# Substitutions in a nanobody against a cold-shock domain protein

The surface covered by the binder was a patch of β-strands bearing aromatic side chains, bordered by loops rich in lysine and arginine. It belonged to a cold-shock domain (CSD)-containing protein from a Clostridia bacterium, and the sequence used may be just one domain of that protein. All structures and outcomes here are computational predictions, and none came from an assay.

Target: MGKEKVYRGIVKNYNEKKGYGFIAREDKQGDLFFHISDVLDRDYNPQRNEQVEFEVAEGRKDRQKAIQVKRVVK

Starting nanobody: QVQLQESGGGLVQAGGSLRLTCALSERTSDISAMGWFRQPPGKEREFVASLNLDFGNTHYTDSVKGRFTISRDNAENTLYLQMNSLKTEDTAVYYCAASRGPDGFTVSDIDYWGQGTQVTVSS

Computed backbone of the complex, before any changes:
Amino acid sequence: MGKEKVYRGIVKNYNEKKGYGFIAREDKQGDLFFHISDVLDRDYNPQRNEQVEFEVAEGRKDRQKAIQVKRVVK
Amino acid sequence: QVQLQESGGGLVQAGGSLRLTCALSERTSDISAMGWFRQPPGKEREFVASLNLDFGNTHYTDSVKGRFTISRDNAENTLYLQMNSLKTEDTAVYYCAASRGPDGFTVSDIDYWGQGTQVTVSS
Repeated sequence: MGKEKVYRGIVKNYNEKKGYGFIAREDKQGDLFFHISDVLDRDYNPQRNEQVEFEVAEGRKDRQKAIQVKRVVK
Repeated sequence: QVQLQESGGGLVQAGGSLRLTCALSERTSDISAMGWFRQPPGKEREFVASLNLDFGNTHYTDSVKGRFTISRDNAENTLYLQMNSLKTEDTAVYYCAASRGPDGFTVSDIDYWGQGTQVTVSS
């Protein structure tokens, strides 16, 4: 109760130079923008096809973004 | 400085097709997205389509989905809009647009505008 909803998805792409990418959401709600500053582990370098958990927050101009992004360890 | 130049507009019958071209004047390394807006007669400029230059994903306004295709030539500083199954309501001045930021493509996000090309769809 009171916890933010956690979603799952797969890193679709990531641009290291610009520090951003997109997550393909498991719930099929379309691709979701993320910036590296919203990735919890500072040493994690997102790679295509890695499974992640994230929360959804309001970004610029009422658009959504992923925050609290972390890699799912199996 | 980045400059955008549209071409390919004109008069076409409803149901017909046109292909718009946008040439960029220089390197696009700091541009993250490009796209097309249009301004119908007596209305404000509205979003049509966008393409993320880093990853290739696209977005379209609902009224053009399935009819318009945005693309980019790999040899190229050139953006295209293929417009099929044109309707009279597609009549507008079409503008090429580019943004440095990757996280939105609205009028307020645009850093560079073209001069516009007229598309007129007759019944």

Numbering is sequential along each chain and follows no antibody scheme. At the start, the nanobody's CDR2 loop placed N52, D54 and F55 around target Y20. In CDR3, P102 lay against target Y20 and F33, while D103 and D109 paired with target arginines. Each trial was made from the current lead, the best design up to that point, and compared with it.

## Trial 1: S32R

S32R, in CDR1, ranked far lower than the starting design. The serine had only grazed target K18, and the arginine variant could not be placed reliably on the target. A long, positive side chain may have been both crowded and repelled beside that lysine.

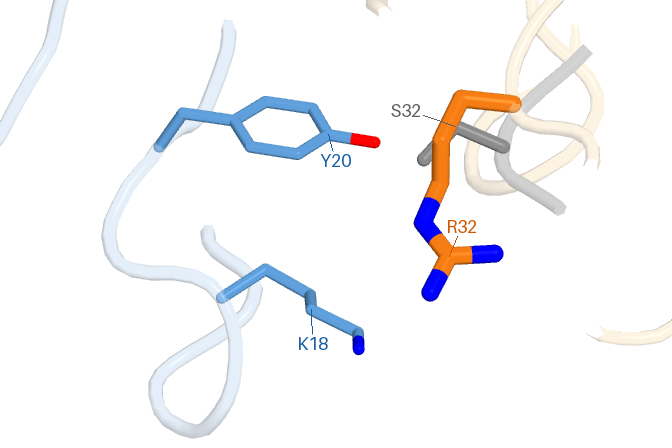
S32R near target K18 and Y20, with the old side chain gray, the new one orange and target residues blue, as in all the close-ups. Dashes in these pictures mark polar contacts in a single prediction; the discussion ignores those that don't recur across predictions.

## Trial 2: F55Y, D103E and S108V

Together, F55Y, D103E and S108V were predicted to weaken binding greatly. F55 had nestled against target N13, Y14, N15, Y20, G21 and F22. D103 had touched target F33, formed a salt bridge with R60 and made a backbone hydrogen bond to R63, while S108 had brushed target K61. The variant had no dependable binding mode, and this trial alone could not say which substitution was responsible.

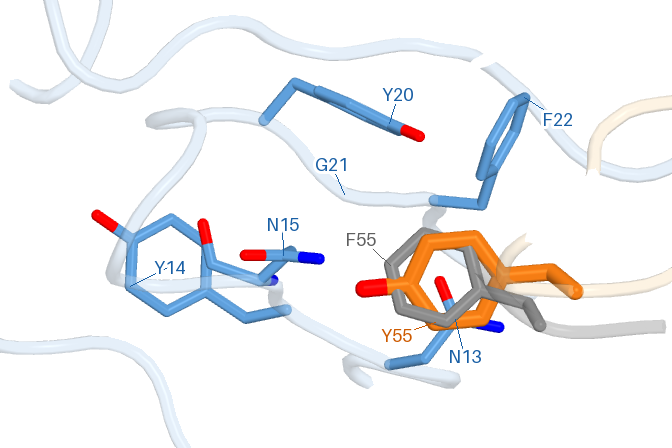
F55Y with target N13, Y14, N15, Y20, G21 and F22.

## Trial 3: F55S

F55S was far inferior by the score. The phenyl ring had covered the target strands around N13–N15 and Y20–F22, and without it the predicted placement became uncertain. Serine is small and polar, so it probably left that surface largely uncovered.

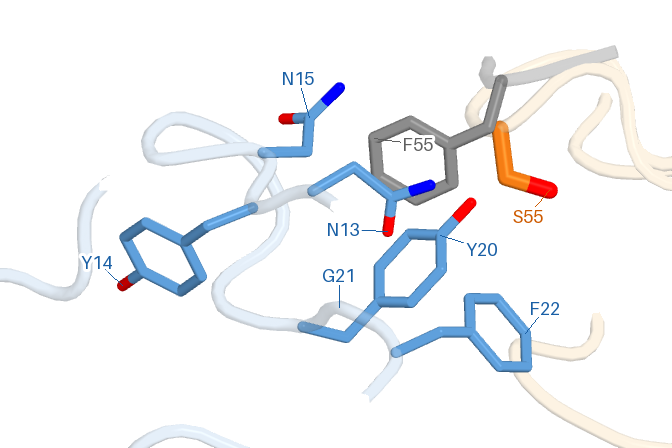
F55S overlaid on the earlier design's pose, with target N13–N15 and Y20–F22.

## Trial 4: S29D

S29D, in CDR1, was predicted to improve binding and became the current lead. Serine had made only glancing contact with target K18. Aspartate formed a salt bridge with target K17 and a backbone hydrogen bond to K18. A negative charge plausibly suited this loop, where the lysines sit next to each other.

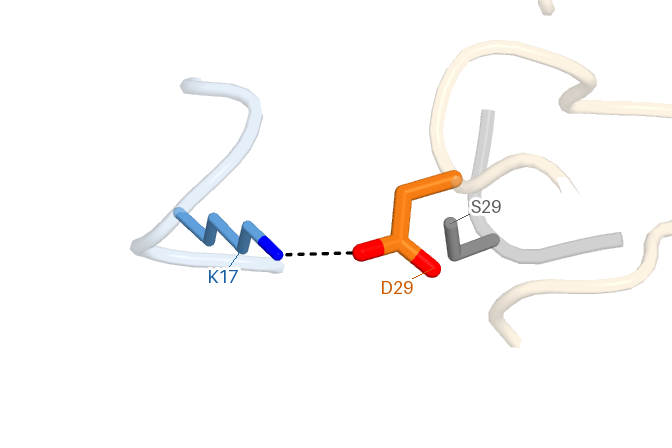
S29D beside target K17.

## Trial 5: F55Y

On its own, F55Y ranked far below the current lead. The phenylalanine's seat among target N13–N15 and Y20–F22 gave way to an uncertain placement. Tyrosine adds only a hydroxyl, which suggests that the tip of the ring had little spare room or no partner for a polar group. This substitution could have been enough to explain trial 2.

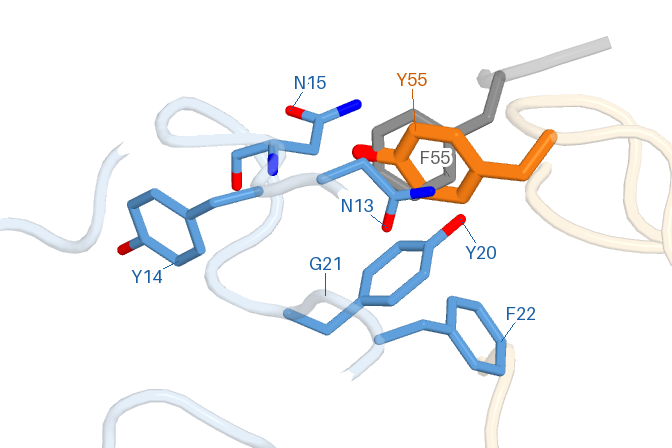
F55Y against target N13–N15 and Y20–F22.

## Trial 6: F55N

The F55N variant was predicted to bind much worse, and it found no convincing position on the target. Asparagine can form hydrogen bonds, but it lacks the broad nonpolar face that phenylalanine had laid against target Y20, F22 and their neighbours. That face was probably needed here.

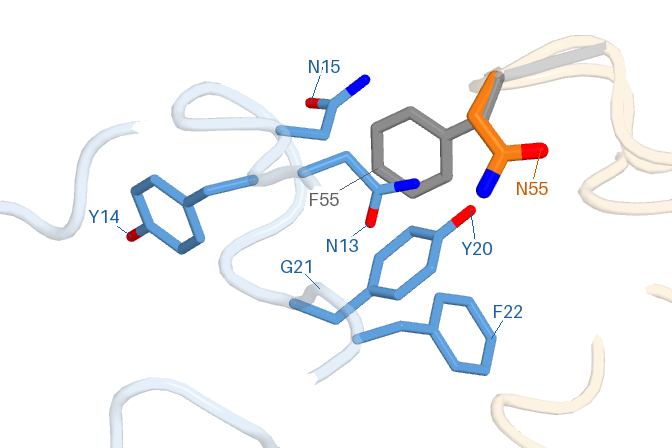
F55N superimposed on the earlier design's pose, with target N13–N15 and Y20–F22.

## Trial 7: P102Y

P102Y, in CDR3, ranked lower and was not kept. In the current lead, the proline rested on target Y20. Tyrosine reached target F33 and H35 as well, and binder S108 gained a hydrogen bond to target K61. These added contacts did not explain the decline, though proline's rigid backbone may have helped shape the loop.

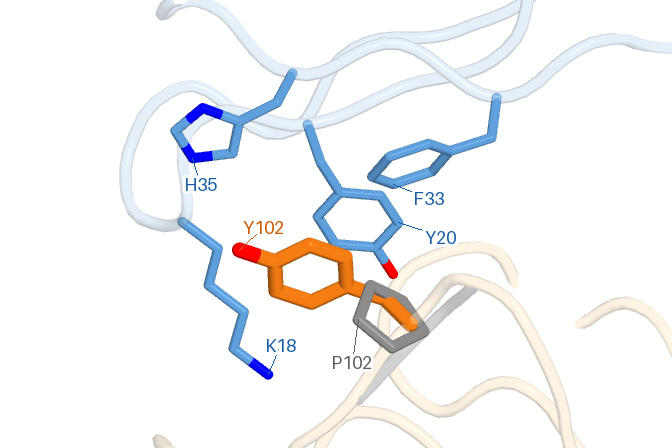
P102Y with target K18, Y20, F33 and H35.

## Trial 8: D29E, F55Y and P102W

The combination of D29E, F55Y and P102W was predicted to impair binding severely. It altered the binder's salt bridge partner for target K17, its ring on the strands and its proline against target Y20, leaving no trustworthy model of the complex. Since F55Y alone had caused a similarly large drop, little could be learned about the other substitutions.

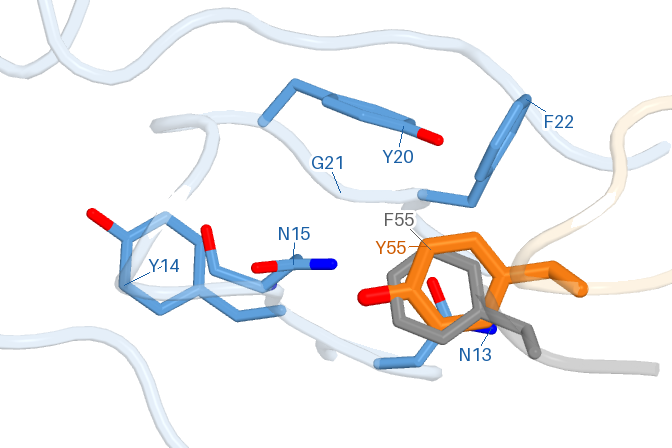
F55Y amid target N13–N15 and Y20–F22.

## Trial 9: N57D, S99A and G101I

N57D, S99A and G101I together ranked higher, and all were carried into the new lead. In CDR2, N57 had lacked a steady contact, whereas D57 formed a salt bridge with target K12. In CDR3, G101 had skimmed target R60, and I101 settled against it. Position 99 had no stable target contact before or after. The new charge pair and the added packing were both plausible contributors, but the trial did not separate them.

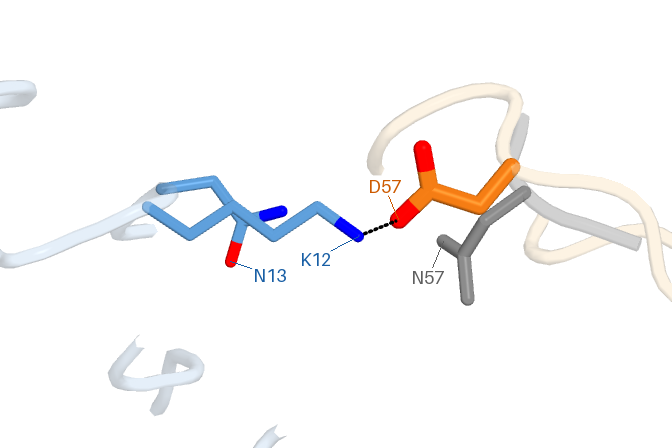
N57D beside target K12 and N13.

## Trial 10: D29S, I101G and P102E

With D29S, I101G and P102E, the design was inferior by the score, so the current lead stood. S29 kept the backbone hydrogen bond to target K18 but lost the salt bridge to K17, and G101 gave up the contact with target R60. E102 touched only target Y20, whereas proline in this lead had also reached F33. Hydrogen bonds from binder S32 to target K18 and from binder N52 to target Y20 disappeared too. The cost could not be assigned to any one substitution.

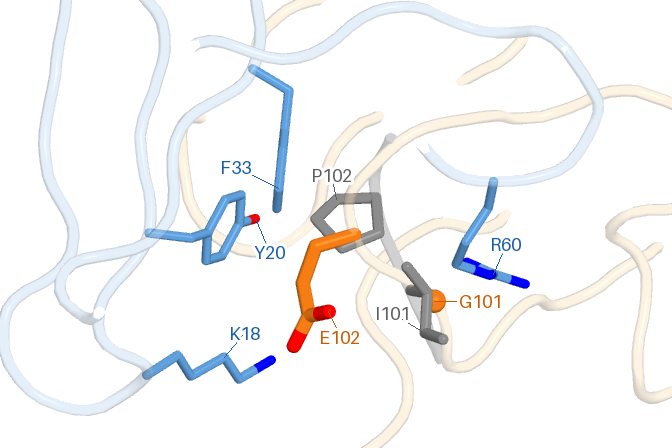
P102E and I101G with target K18, Y20, F33 and R60.

## Trial 11: D54L

D54L, in CDR2, was predicted to weaken binding sharply. The aspartate had lain against target K18 and Y20, forming a salt bridge with the lysine and a hydrogen bond with the tyrosine. The leucine variant could not be positioned with confidence. Leucine is only somewhat larger but can make neither bond, which points to the carboxylate as the important feature.

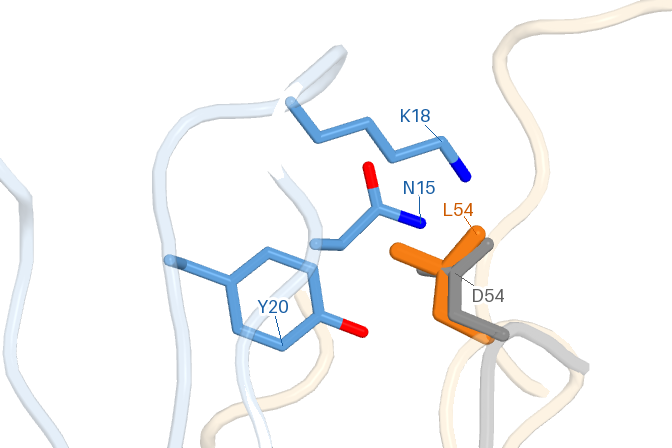
D54L laid onto the earlier design's pose, with target N15, K18 and Y20.

## Trial 12: F55Y

Tried on the lead that now carried D57, A99 and I101, F55Y again ranked far lower. The fit of F55 against target N13–N15 and Y20–F22 was once more replaced by an unreliable placement. The contacts gained elsewhere apparently could not make up for the added hydroxyl.

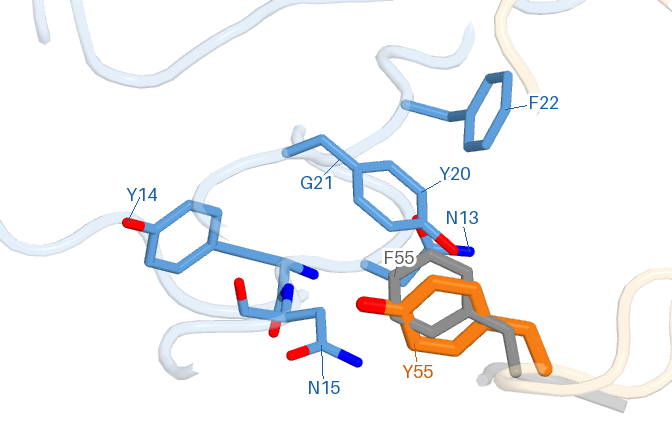
F55Y alongside target N13–N15 and Y20–F22.

## Trial 13: D54K

Predicted binding was much worse with D54K, and no clear binding mode emerged. The substitution removed the carboxylate that had engaged target K18 and Y20, and put a positive charge in its place. Repulsion from K18 may have contributed, although the leucine result suggested that losing the acid was damaging enough.

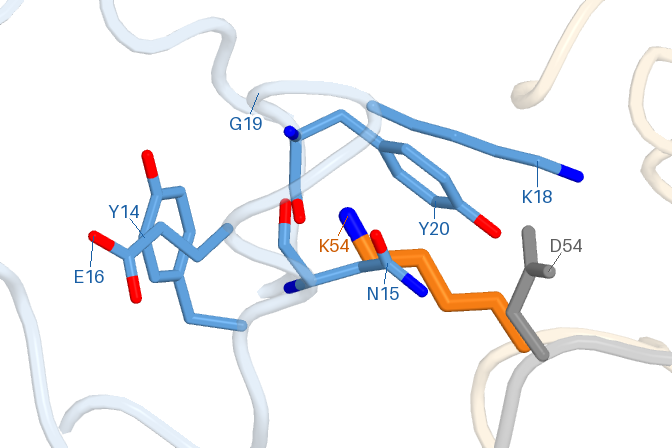
D54K overlaid on the earlier design's pose, with target Y14, N15, E16, K18, G19 and Y20.

## Trial 14: G104L

G104L, in CDR3, was predicted to impair binding. Glycine had been in marginal contact with target R63. Leucine pressed against that arginine, but the neighbouring binder residue D103 lost its backbone hydrogen bond to it. Glycine may have allowed a loop conformation that a bulky side chain disturbed.

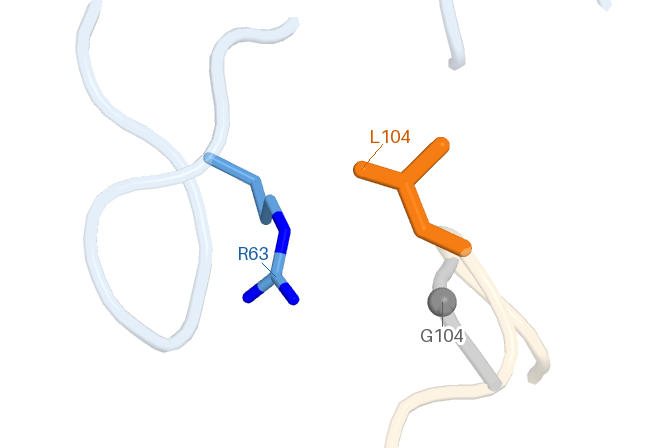
G104L next to target R63.

## Trial 15: D54F

D54F fell far below the current lead in the ranking, with its position on the target unresolved. An aromatic ring might in principle stack on target Y20, but it could not reproduce aspartate's hydrogen bond to that residue or its salt bridge to K18. As with leucine and lysine, the missing carboxylate was the likeliest cause.

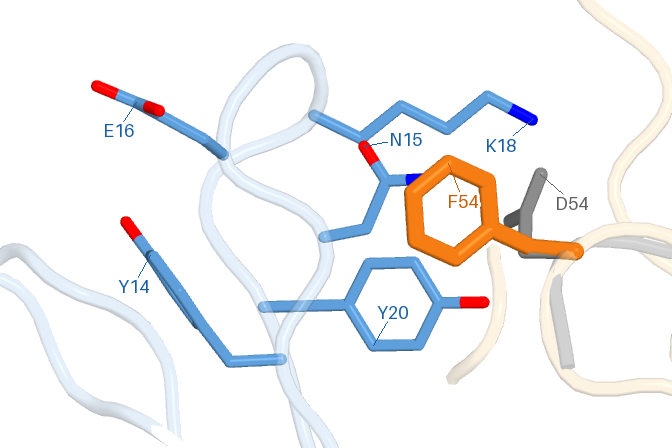
D54F superimposed on the earlier design's pose, with target Y14, N15, E16, K18 and Y20.

## Trial 16: D57E

D57E left the ranking essentially unchanged, and the current lead kept its aspartate. Both acids formed a salt bridge with target K12. The flexible lysine could presumably accommodate a partner that was one methylene longer.

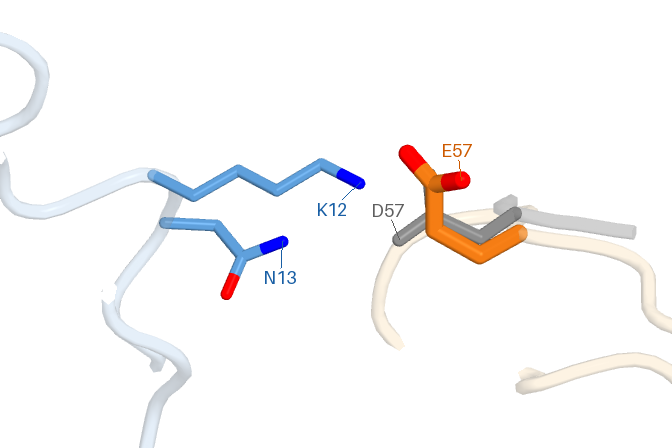
D57E near target K12 and N13.

## Trial 17: F55I

The F55I design was far inferior by the score and had no credible placement. Isoleucine preserved the nonpolar character of the phenylalanine that had covered target N13–N15 and Y20–F22, but it is smaller and branched. Taken with the serine, asparagine and tyrosine results, this suggested that the site needed a flat, nonpolar ring of just the right size.

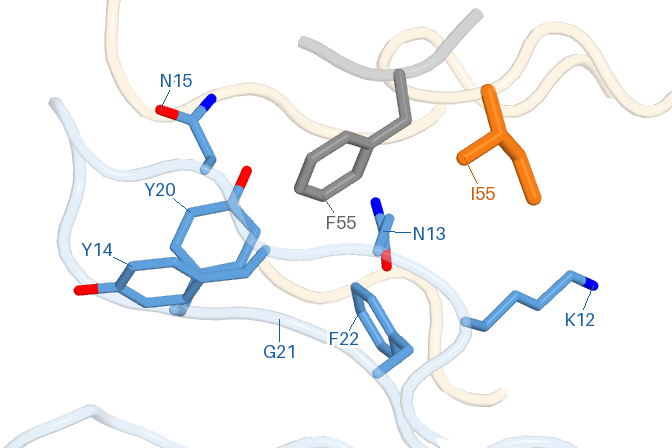
F55I with target K12, N13–N15 and Y20–F22.

## Trial 18: D103I

D103I was predicted to strengthen binding and became the current lead. The aspartate had touched target F33, formed salt bridges with R60 and R63, and made a backbone hydrogen bond to R63. Isoleucine gave up those polar bonds and lay against F33 and R63. Binder I101 shifted its contact from target R60 to F33, binder S32 came against target Y20, and binder D57 ended up close to the like charge of target D31. Covering F33 with nonpolar side chains may have outweighed both that repulsion and the lost salt bridges, which often contribute little when exposed to water.

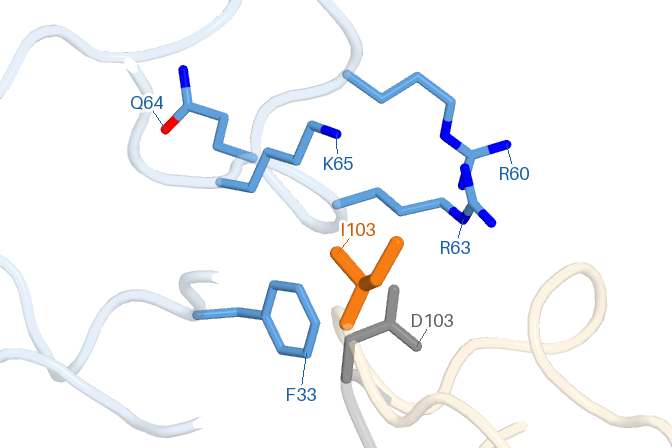
D103I with target F33, R60, R63, Q64 and K65.

## The final design

The best design overall carried S29D, N57D, S99A, G101I and D103I. It ranked far higher than the start, although its predicted interface was only moderately confident.

Final nanobody: QVQLQESGGGLVQAGGSLRLTCALSERTDDISAMGWFRQPPGKEREFVASLNLDFGDTHYTDSVKGRFTISRDNAENTLYLQMNSLKTEDTAVYYCAAARIPIGFTVSDIDYWGQGTQVTVSS

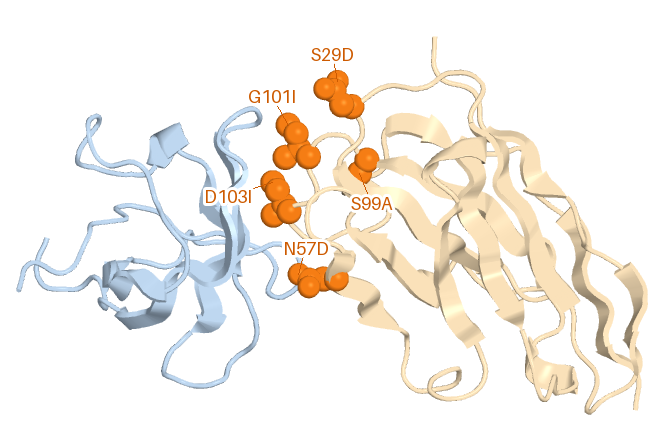
The whole final complex, with the target pale blue, the binder pale orange and side chains that differ from the start as orange spheres.

## What this target wants from a binder

The predictions favored a CDR2 anchored by F55 on the target strands and by D54 against target K18 and Y20, with binder N52 also hydrogen bonding to Y20. Every replacement tried at 54 or 55 ranked far lower, even the small step from phenylalanine to tyrosine.

Around that anchor, they favored acids facing the target's lysines: aspartate at binder position 29 for K17, and either aspartate or glutamate at 57 for K12. Over target F33 they favored nonpolar side chains, namely isoleucine at 103 and possibly at 101, which was never tested alone. In the final model, binder S108 and D109 supplied polar contacts to target R63.

The substitutions to avoid, by these predictions, were positive residues near target K18, any loss of the D54 carboxylate or the F55 ring, and bulky replacements for binder P102 or G104. A closer touch or an extra contact did not by itself raise a design's rank, and the compact residues at 102 and 104 may have mattered most for the shape they gave CDR3.